# Side-chain swaps in a minibinder against Mth938-like domain-containing protein

The target was Mth938-like domain-containing protein.

Target sequence: MRQPPSIDAWGGGGFRVAGVWRPGSLLILDDQPRDWAVSALSDLTPEAFAEVFAAGGAVEFVLLGTGLNNALPPRPVRDALKAAGVGLEFMSTEAAARTYNVLASEGRRLAAALIAV

Starting binder sequence: PTEEEKKLRKALRIFAADLLKQQVENAIALFKEEAKETGNPESALKQLEDALNNTKRFKKMLFGAIDSI

A model of the two together, with the target as the first chain:
């Protein structure tokens, strides 16, 4: 039975996911919360999405939380996701967390990549 | 549907509408950035088209999820 995690809280440099506090940025892929070694949007590179690319087309789009405020992700990141056929929707981390919780039923077609605030 | 379910679905649709407005504004910002950086209107229009197509797919997923609640 599929049990996607919920994002219960955000802020203070981390997230509460399924009741468990996780410091730092968050990647949810294949319904699994994972540590994501990205601290700022300006430092984001295509390498940060290596696990998304390895999923071999299972991910329809990435939901990117850009930090405290909505901001445009770097062009190399946008280009890499487009080349892989992965949609990209970006917004503030708060909006992305709320959106992920609405979309959790869509499961494995979605990856959430959230920069901590 | 119960009154609680109607209220939840309405609130989620309002949230989704506001979010999608932001995504359209994001697409326009990407277009402006491309036009400024390249001076190439064909490239900028391509960027806008691609971003709006992504937003359209996202919209379908988002409202589909809300409708299944």
């Amino acid at each position: 039975m599929r049990q996607p995690p919920s994002i219960d809280a955000w802020g203070g440099g981390g997230f509460r996911v399924a009741g468990v506090w996780r410091p730092g940025s968050l990647l949810i892929l294949d319904d699994q919360p994972r540590d994501w070694a990205v601290s700022a949007l300006s430092d984001l590179t295509p390498e940060a999405f290596a696990e998304v690319f390895a999923a071999g087309g299972a991910v329809e789009f990435v939901l990117l939380g850009t930090g405290l405020n909505n901001a445009l992700p770097p062009r190399p990141v946008r280009d890499a996701l487009k080349a892989a056929g992965v949609g990209l929707e970006f917004m503030s981390t708060e909006a992305a967390a709320r959106t992920y919780n609405v979309l959790a039923s869509e499961g494995r077609r979605l990856a959430a990549a959230l920069i901590a605030v | 549907p119960t009154e609680e379910e109607k209220k939840l679905r309405k609130a989620l649709r309002i949230f989704a509408a506001d979010l999608l407005k932001q995504q359209v504004e994001n697409a326009i910002a990407l277009f402006k950035e491309e036009a400024k950086e390249t001076g190439n209107p064909e490239s900028a229009l391509k960027q806008l088209e691609d971003a709006l197509n992504n937003t359209k797919r996202f919209k379908k997923m988002l409202f589909g999820a809300i409708d299944s609640i």

All structures and effects on binding were predicted by computation, and none was measured experimentally.

## 1. N26→Q/A65→V

The mutant N26→Q/A65→V ranked worse than the parent sequence, here the starting design. On binder helix 1, Q26 kept the asparagine's hydrogen bonds to target N70 and the F90 backbone. On helix 2, V65 extended its packing from target L103 to V102 and E106. However, binder F15 and L19 lost target T99, and binder Q23 bonded to target E89 instead of the F90 backbone, changes that may have outweighed the added packing.

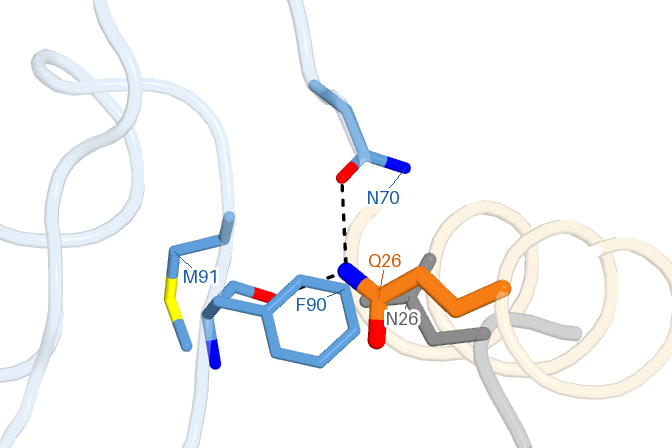
Binder swap N26→Q, with the old side chain in gray, the new one in orange, and target N70, F90 and M91 in blue. In every panel, a dashed line is a polar contact in that particular model; the text goes by what most predictions agree on, which may be fewer bonds.

## 2. N26→R/A65→L

N26→R/A65→L was predicted to be strongly deleterious. The binder could not be placed reliably on the target, so no new contacts could be assigned. Arginine may have been too long for the site where binder N26 bonded to target N70 and F90, but the larger leucine could also have been responsible.

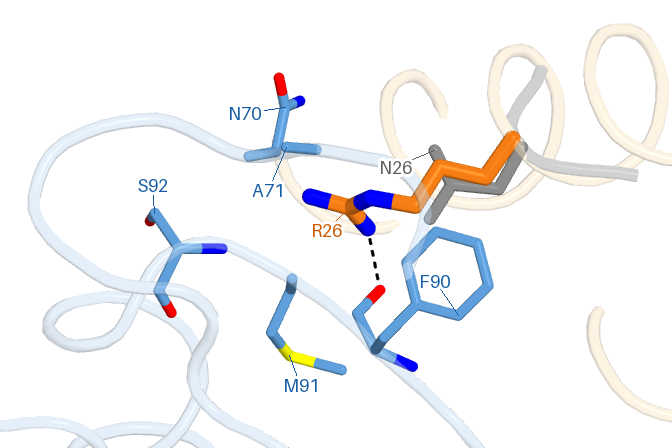
Binder swap N26→R with target N70, A71, F90, M91 and S92.

## 3. Q23→K/F58→Q

The swaps Q23→K/F58→Q were predicted to impair binding severely. Binder F58, on helix 2, had rested against target F61, L63, E89 and T99, whereas glutamine made no lasting contact and the binder shifted. Binder K23 replaced the hydrogen bond to the target F90 backbone with a salt bridge to E89. Leaving a largely hydrophobic patch was a plausible cost, although neither swap was tested alone.

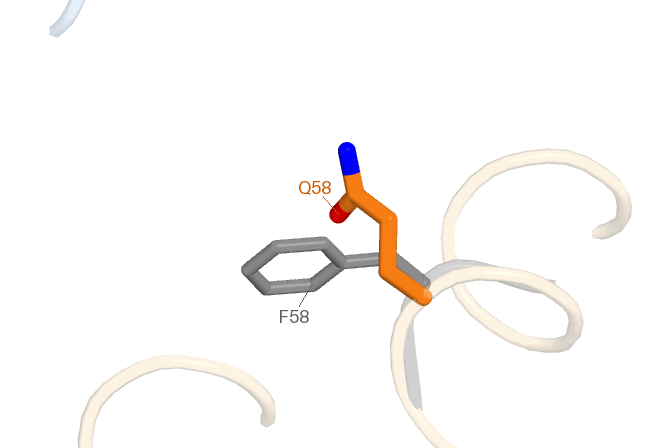
Binder swap F58→Q, with the old binder superimposed on the new pose.

## 4. E34→Q/F58→Y

With E34→Q/F58→Y, the design ranked far worse. The uncharged Q34 on binder helix 1 gave up the salt bridge to target R75. Binder Y58 hydrogen-bonded to target E89 and still touched T99, but left F61 and L63, suggesting that its hydroxyl drew the ring toward a polar partner. The salt bridge from binder D50 to target K82 also disappeared.

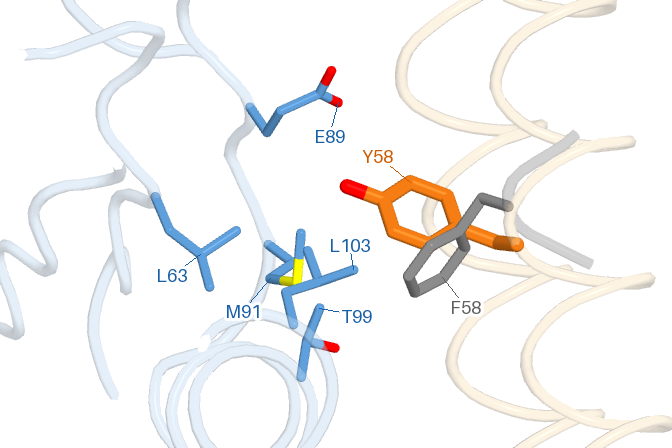
Binder swap F58→Y with target L63, E89, M91, T99 and L103, the old binder overlaid on the new pose.

## 5. N54→T/A65→W

N54→T/A65→W, both on helix 2, was predicted to be deleterious. Binder N54 had only grazed the target strand at G87–E89, while T54 packed against target F61 and G87. Binder W65 left target L103 for V102 and E106 and hydrogen-bonded to S105. Binder F58 lost target T99 and binder M61 lost target L103, so the bulky indole may have disturbed the seating of the helix.

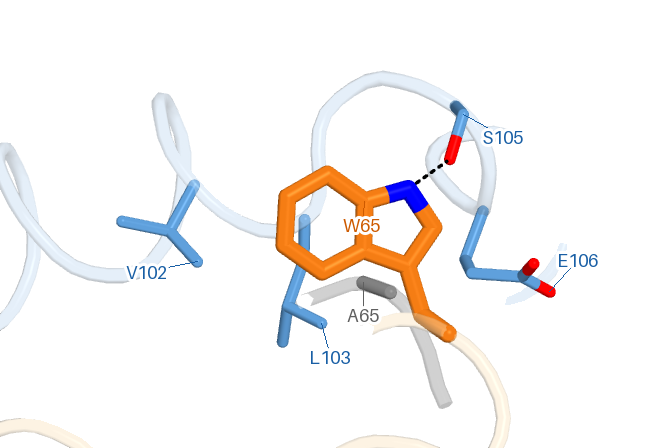
Binder swap A65→W with target V102, L103, S105 and E106.

## 6. L19→W/D50→Y

The mutant L19→W/D50→Y was predicted to be neutral and was not carried forward. On helix 1, W19 kept target M91 but lost T99. On helix 2, Y50 packed against target K82 in place of the aspartate's salt bridge. A new hydrogen bond from binder T55 to target E89 and a salt bridge from binder R57 to target E60 may have offset the losses.

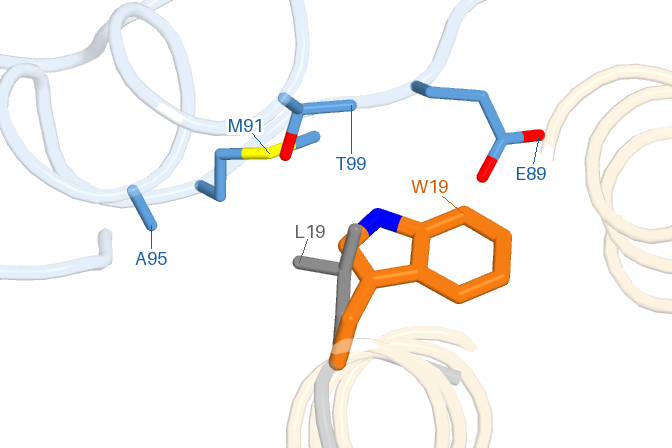
Binder swap L19→W with target E89, M91, A95 and T99.

## 7. E34→Y/N54→D

E34→Y/N54→D was predicted to improve binding and became the parent sequence. Binder Y34 replaced the salt bridge to target R75 with packing, an interaction to which an aromatic ring and arginine's flat guanidinium group are well suited. Binder D54 remained at the margin of contact. Elsewhere, binder T55 gained a hydrogen bond to target E89, and binder D50 packed against target K82. The benefit could not be assigned to either swap alone.

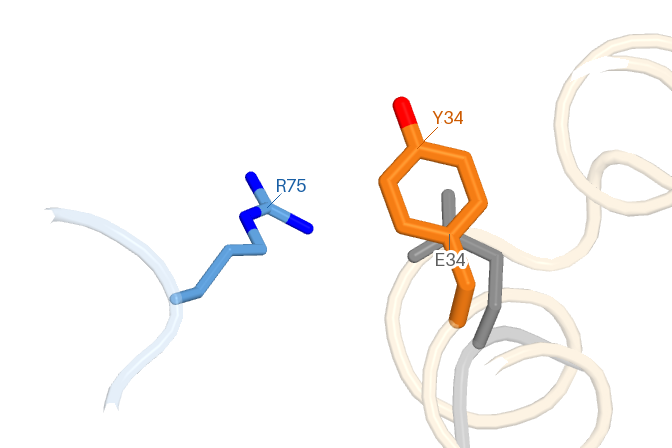
Binder swap E34→Y with target R75.

## 8. F15→L/Q23→Y

Against the new parent sequence, F15→L/Q23→Y ranked far worse. Binder F15 had spanned R98 and T99 on a target helix, but the smaller leucine reached only R98. Binder Y23 lost the bond to the target F90 backbone and found no stable partner. Binder L19 also lost target T99, and binder L30 lost target R78 and F90, consistent with looser packing along helix 1.

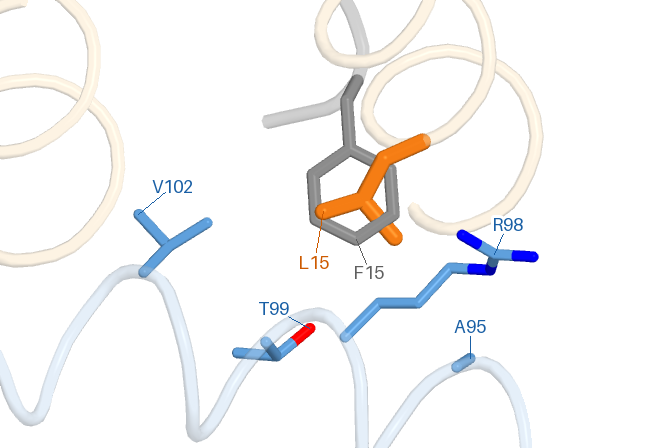
Binder swap F15→L with target A95, R98, T99 and V102.

## 9. Q23→E/F58→R

Q23→E/F58→R was predicted to be neutral, leaving the parent sequence unchanged. Binder E23 made no persistent contact. Binder R58 gave up target L63, T99 and L103 but lay against F61, G87 and E89, forming a salt bridge with E89. Arginine's combination of a long, flat-ended side chain and a positive charge may have partly replaced the ring. New hydrogen bonds from binder Q22 and E25 to target S92 and N70, respectively, had also appeared in mutants 3 and 8, so they did not explain the tolerance.

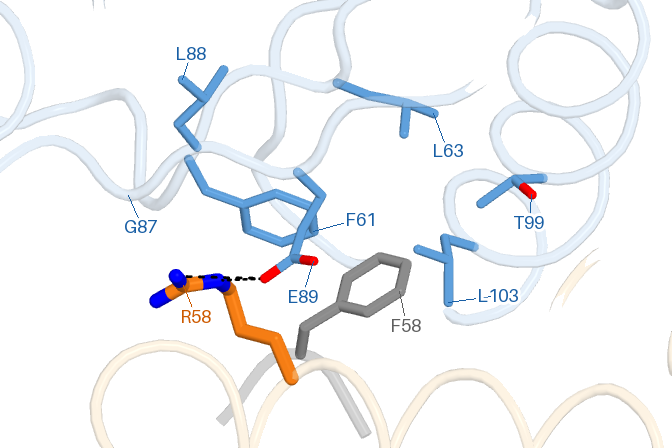
Binder swap F58→R with target residues including F61, L63, G87 and E89.

## 10. F58→A/L62→F

The helix 2 swaps F58→A/L62→F were predicted to be highly deleterious. Binder A58 still touched target F61 and E89 but no longer reached L63, T99 or L103. One turn along, binder F62 kept target V102 and exchanged L103 for T99. The added ring apparently did not make up for the one removed, and binder Q23 also lost its bond to the target F90 backbone.

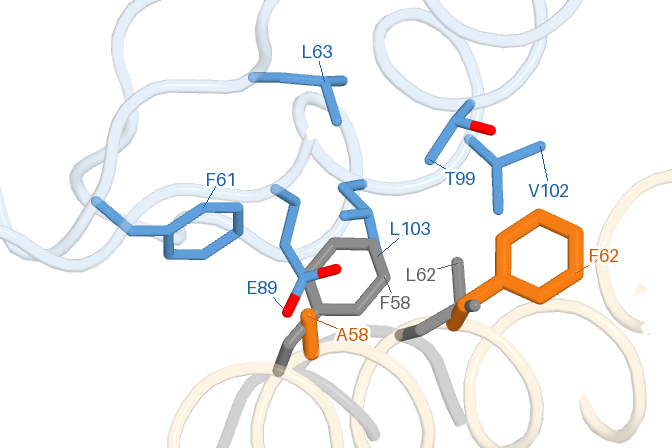
Binder swaps F58→A/L62→F with target F61, L63, E89, T99, V102 and L103.

## 11. E37→V/F58→M

E37→V/F58→M ranked level with the parent sequence and was not retained. On helix 1, V37 lost the salt bridge to target R75 and scarcely reached it. Binder M58, flexible and hydrophobic, covered target F61 and E89, a smaller patch than phenylalanine had. Compensation may have come from new hydrogen bonds between binder Q23 and target E89 and between binder D54 and the target L88 backbone.

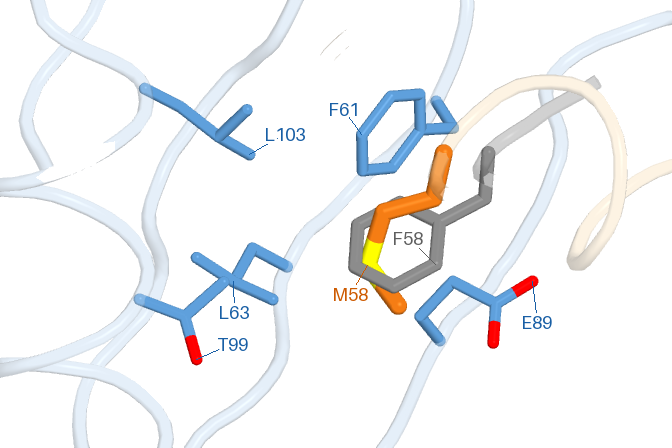
Binder swap F58→M with target F61, L63, E89, T99 and L103.

## 12. L19→I/I66→S

The mutant L19→I/I66→S was predicted to impair binding greatly. The β-branched I19 of the binder kept target M91 but touched A95 instead of T99. Near the end of helix 2, the small, polar S66 lost the hydrophobic contact with target V102. Binder A29 and L30 also lost target L72 and F90, respectively, so either swap may have affected packing well beyond its own site.

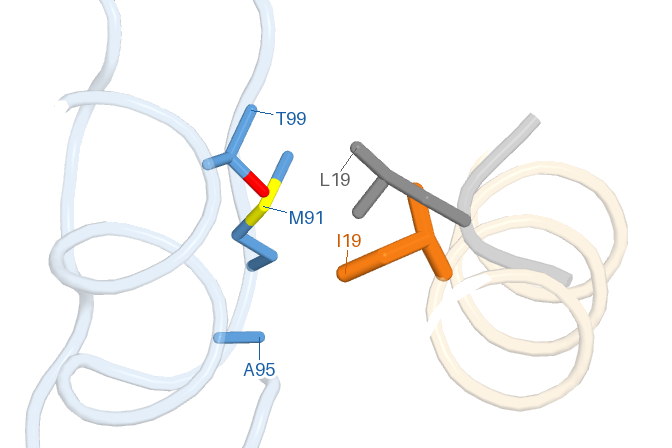
Binder swap L19→I with target M91, A95 and T99.

## 13. Q23→R/F58→K

Q23→R/F58→K ranked far worse than the parent sequence. Binder R23 traded the bond to the target F90 backbone for a salt bridge to E89, while binder K58 held no stable contact. The binder shifted, as in mutant 3, and its Y34 left target R75. The contrast with R58 in mutant 9 suggested that positive charge without packing was insufficient here, although the accompanying swaps differed.

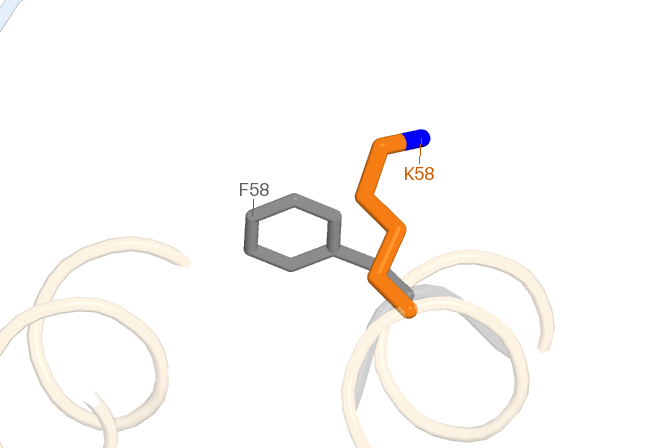
Binder swap F58→K, with the old binder superimposed on the new pose.

## 14. A27→K/A65→V

A27→K/A65→V was predicted to be beneficial, and both swaps entered the parent sequence. Binder A27 on helix 1 had made no lasting contact, whereas lysine reached the target strand, hydrogen-bonding to the L88 backbone and forming a salt bridge with E89. Binder V65 touched target L103 as alanine had, while binder L62 lost target V102. The contacts suggested a role for the lysine, but no mutant isolated its effect.

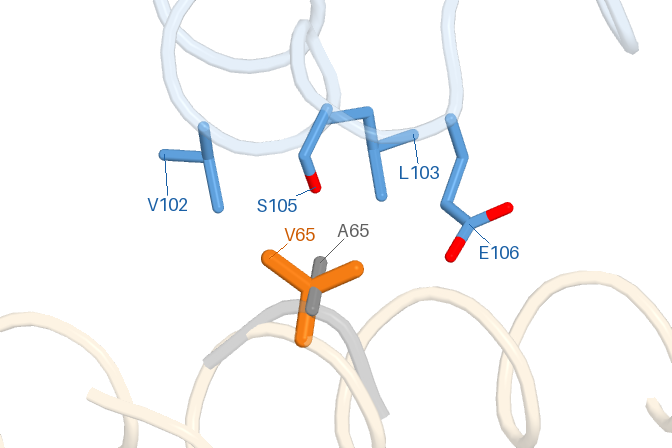
Binder swap A65→V with target V102, L103, S105 and E106.

## 15. Q22→V/Y34→D

Relative to the updated parent sequence, Q22→V/Y34→D was predicted to be neutral and was not kept. On helix 1, V22 only brushed target N70, against which glutamine had packed. Binder D34 replaced aromatic packing with salt bridges to target R75 and R78. This basic patch seemed to accept either a ring or a carboxylate, unless opposing effects of the swaps cancelled.

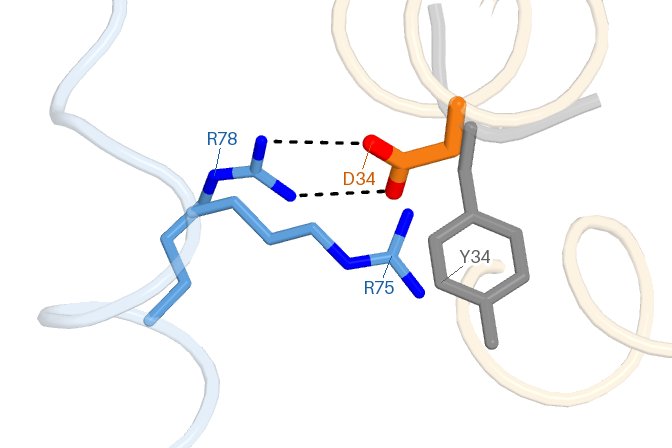
Binder swap Y34→D with target R75 and R78.

## 16. T38→V/I66→W

T38→V/I66→W was predicted to impair binding severely. Binder V38 lost the threonine's glancing contact with target R75, and binder W66, despite its size, failed to keep the isoleucine's contact with target V102. Binder K27 also lost its bond to the target L88 backbone, and binder Y34 left target R75. Disruption at both ends of the interface may have accounted for the large effect.

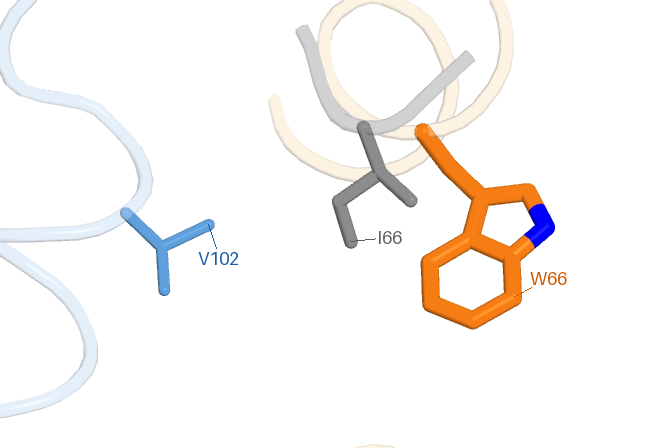
Binder swap I66→W with target V102.

## The best design and what the predictions favored

The best design carried A27→K/E34→Y/N54→D/A65→V, from mutants 7 and 14. It ranked far better than the starting design, and its interface was predicted with confidence.

Final binder sequence: PTEEEKKLRKALRIFAADLLKQQVENKIALFKEYAKETGNPESALKQLEDALNDTKRFKKMLFGVIDSI

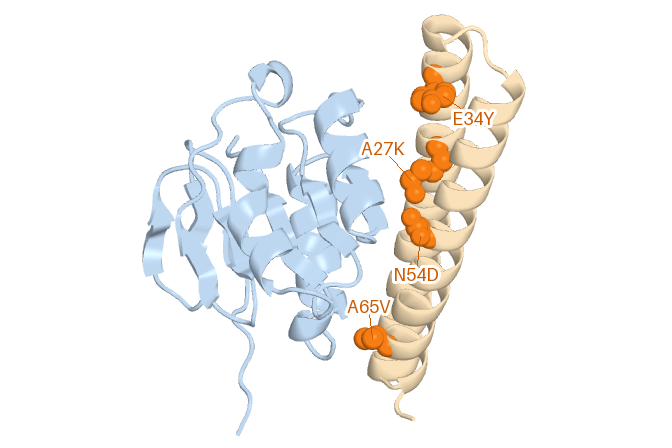
The final complex, with the target in pale blue, the binder in pale orange and the side chains that differ from the start as orange spheres.

The predictions favored hydrophobic coverage of target F61, L63, M91 and the R98–L103 helical segment, supplied by binder F15, L19, F58, M61, L62, V65 and I66. Binder position 58 appeared to need a sizeable side chain packed against target F61: phenylalanine was retained, and methionine and arginine occurred in neutral mutants. Modest aliphatic side chains were preferred at binder positions 65 and 66.

Along the target L88–F90 strand, the favored design placed polar groups, with binder Q23, N26 and K27 bonding to the backbone and binder K27 and T55 engaging target E89. Binder A29 and L30 covered target L72. The basic target residues R75, R78 and K82 were met by acidic or aromatic side chains at binder positions 33, 34, 37 and 50.

The predictions disfavored binders with alanine, glutamine, lysine or tyrosine at 58, leucine at 15, isoleucine at 19, longer side chains at 26, leucine or tryptophan at 65, and serine or tryptophan at 66. Because every mutant paired two swaps, these preferences remained inferences about the individual positions.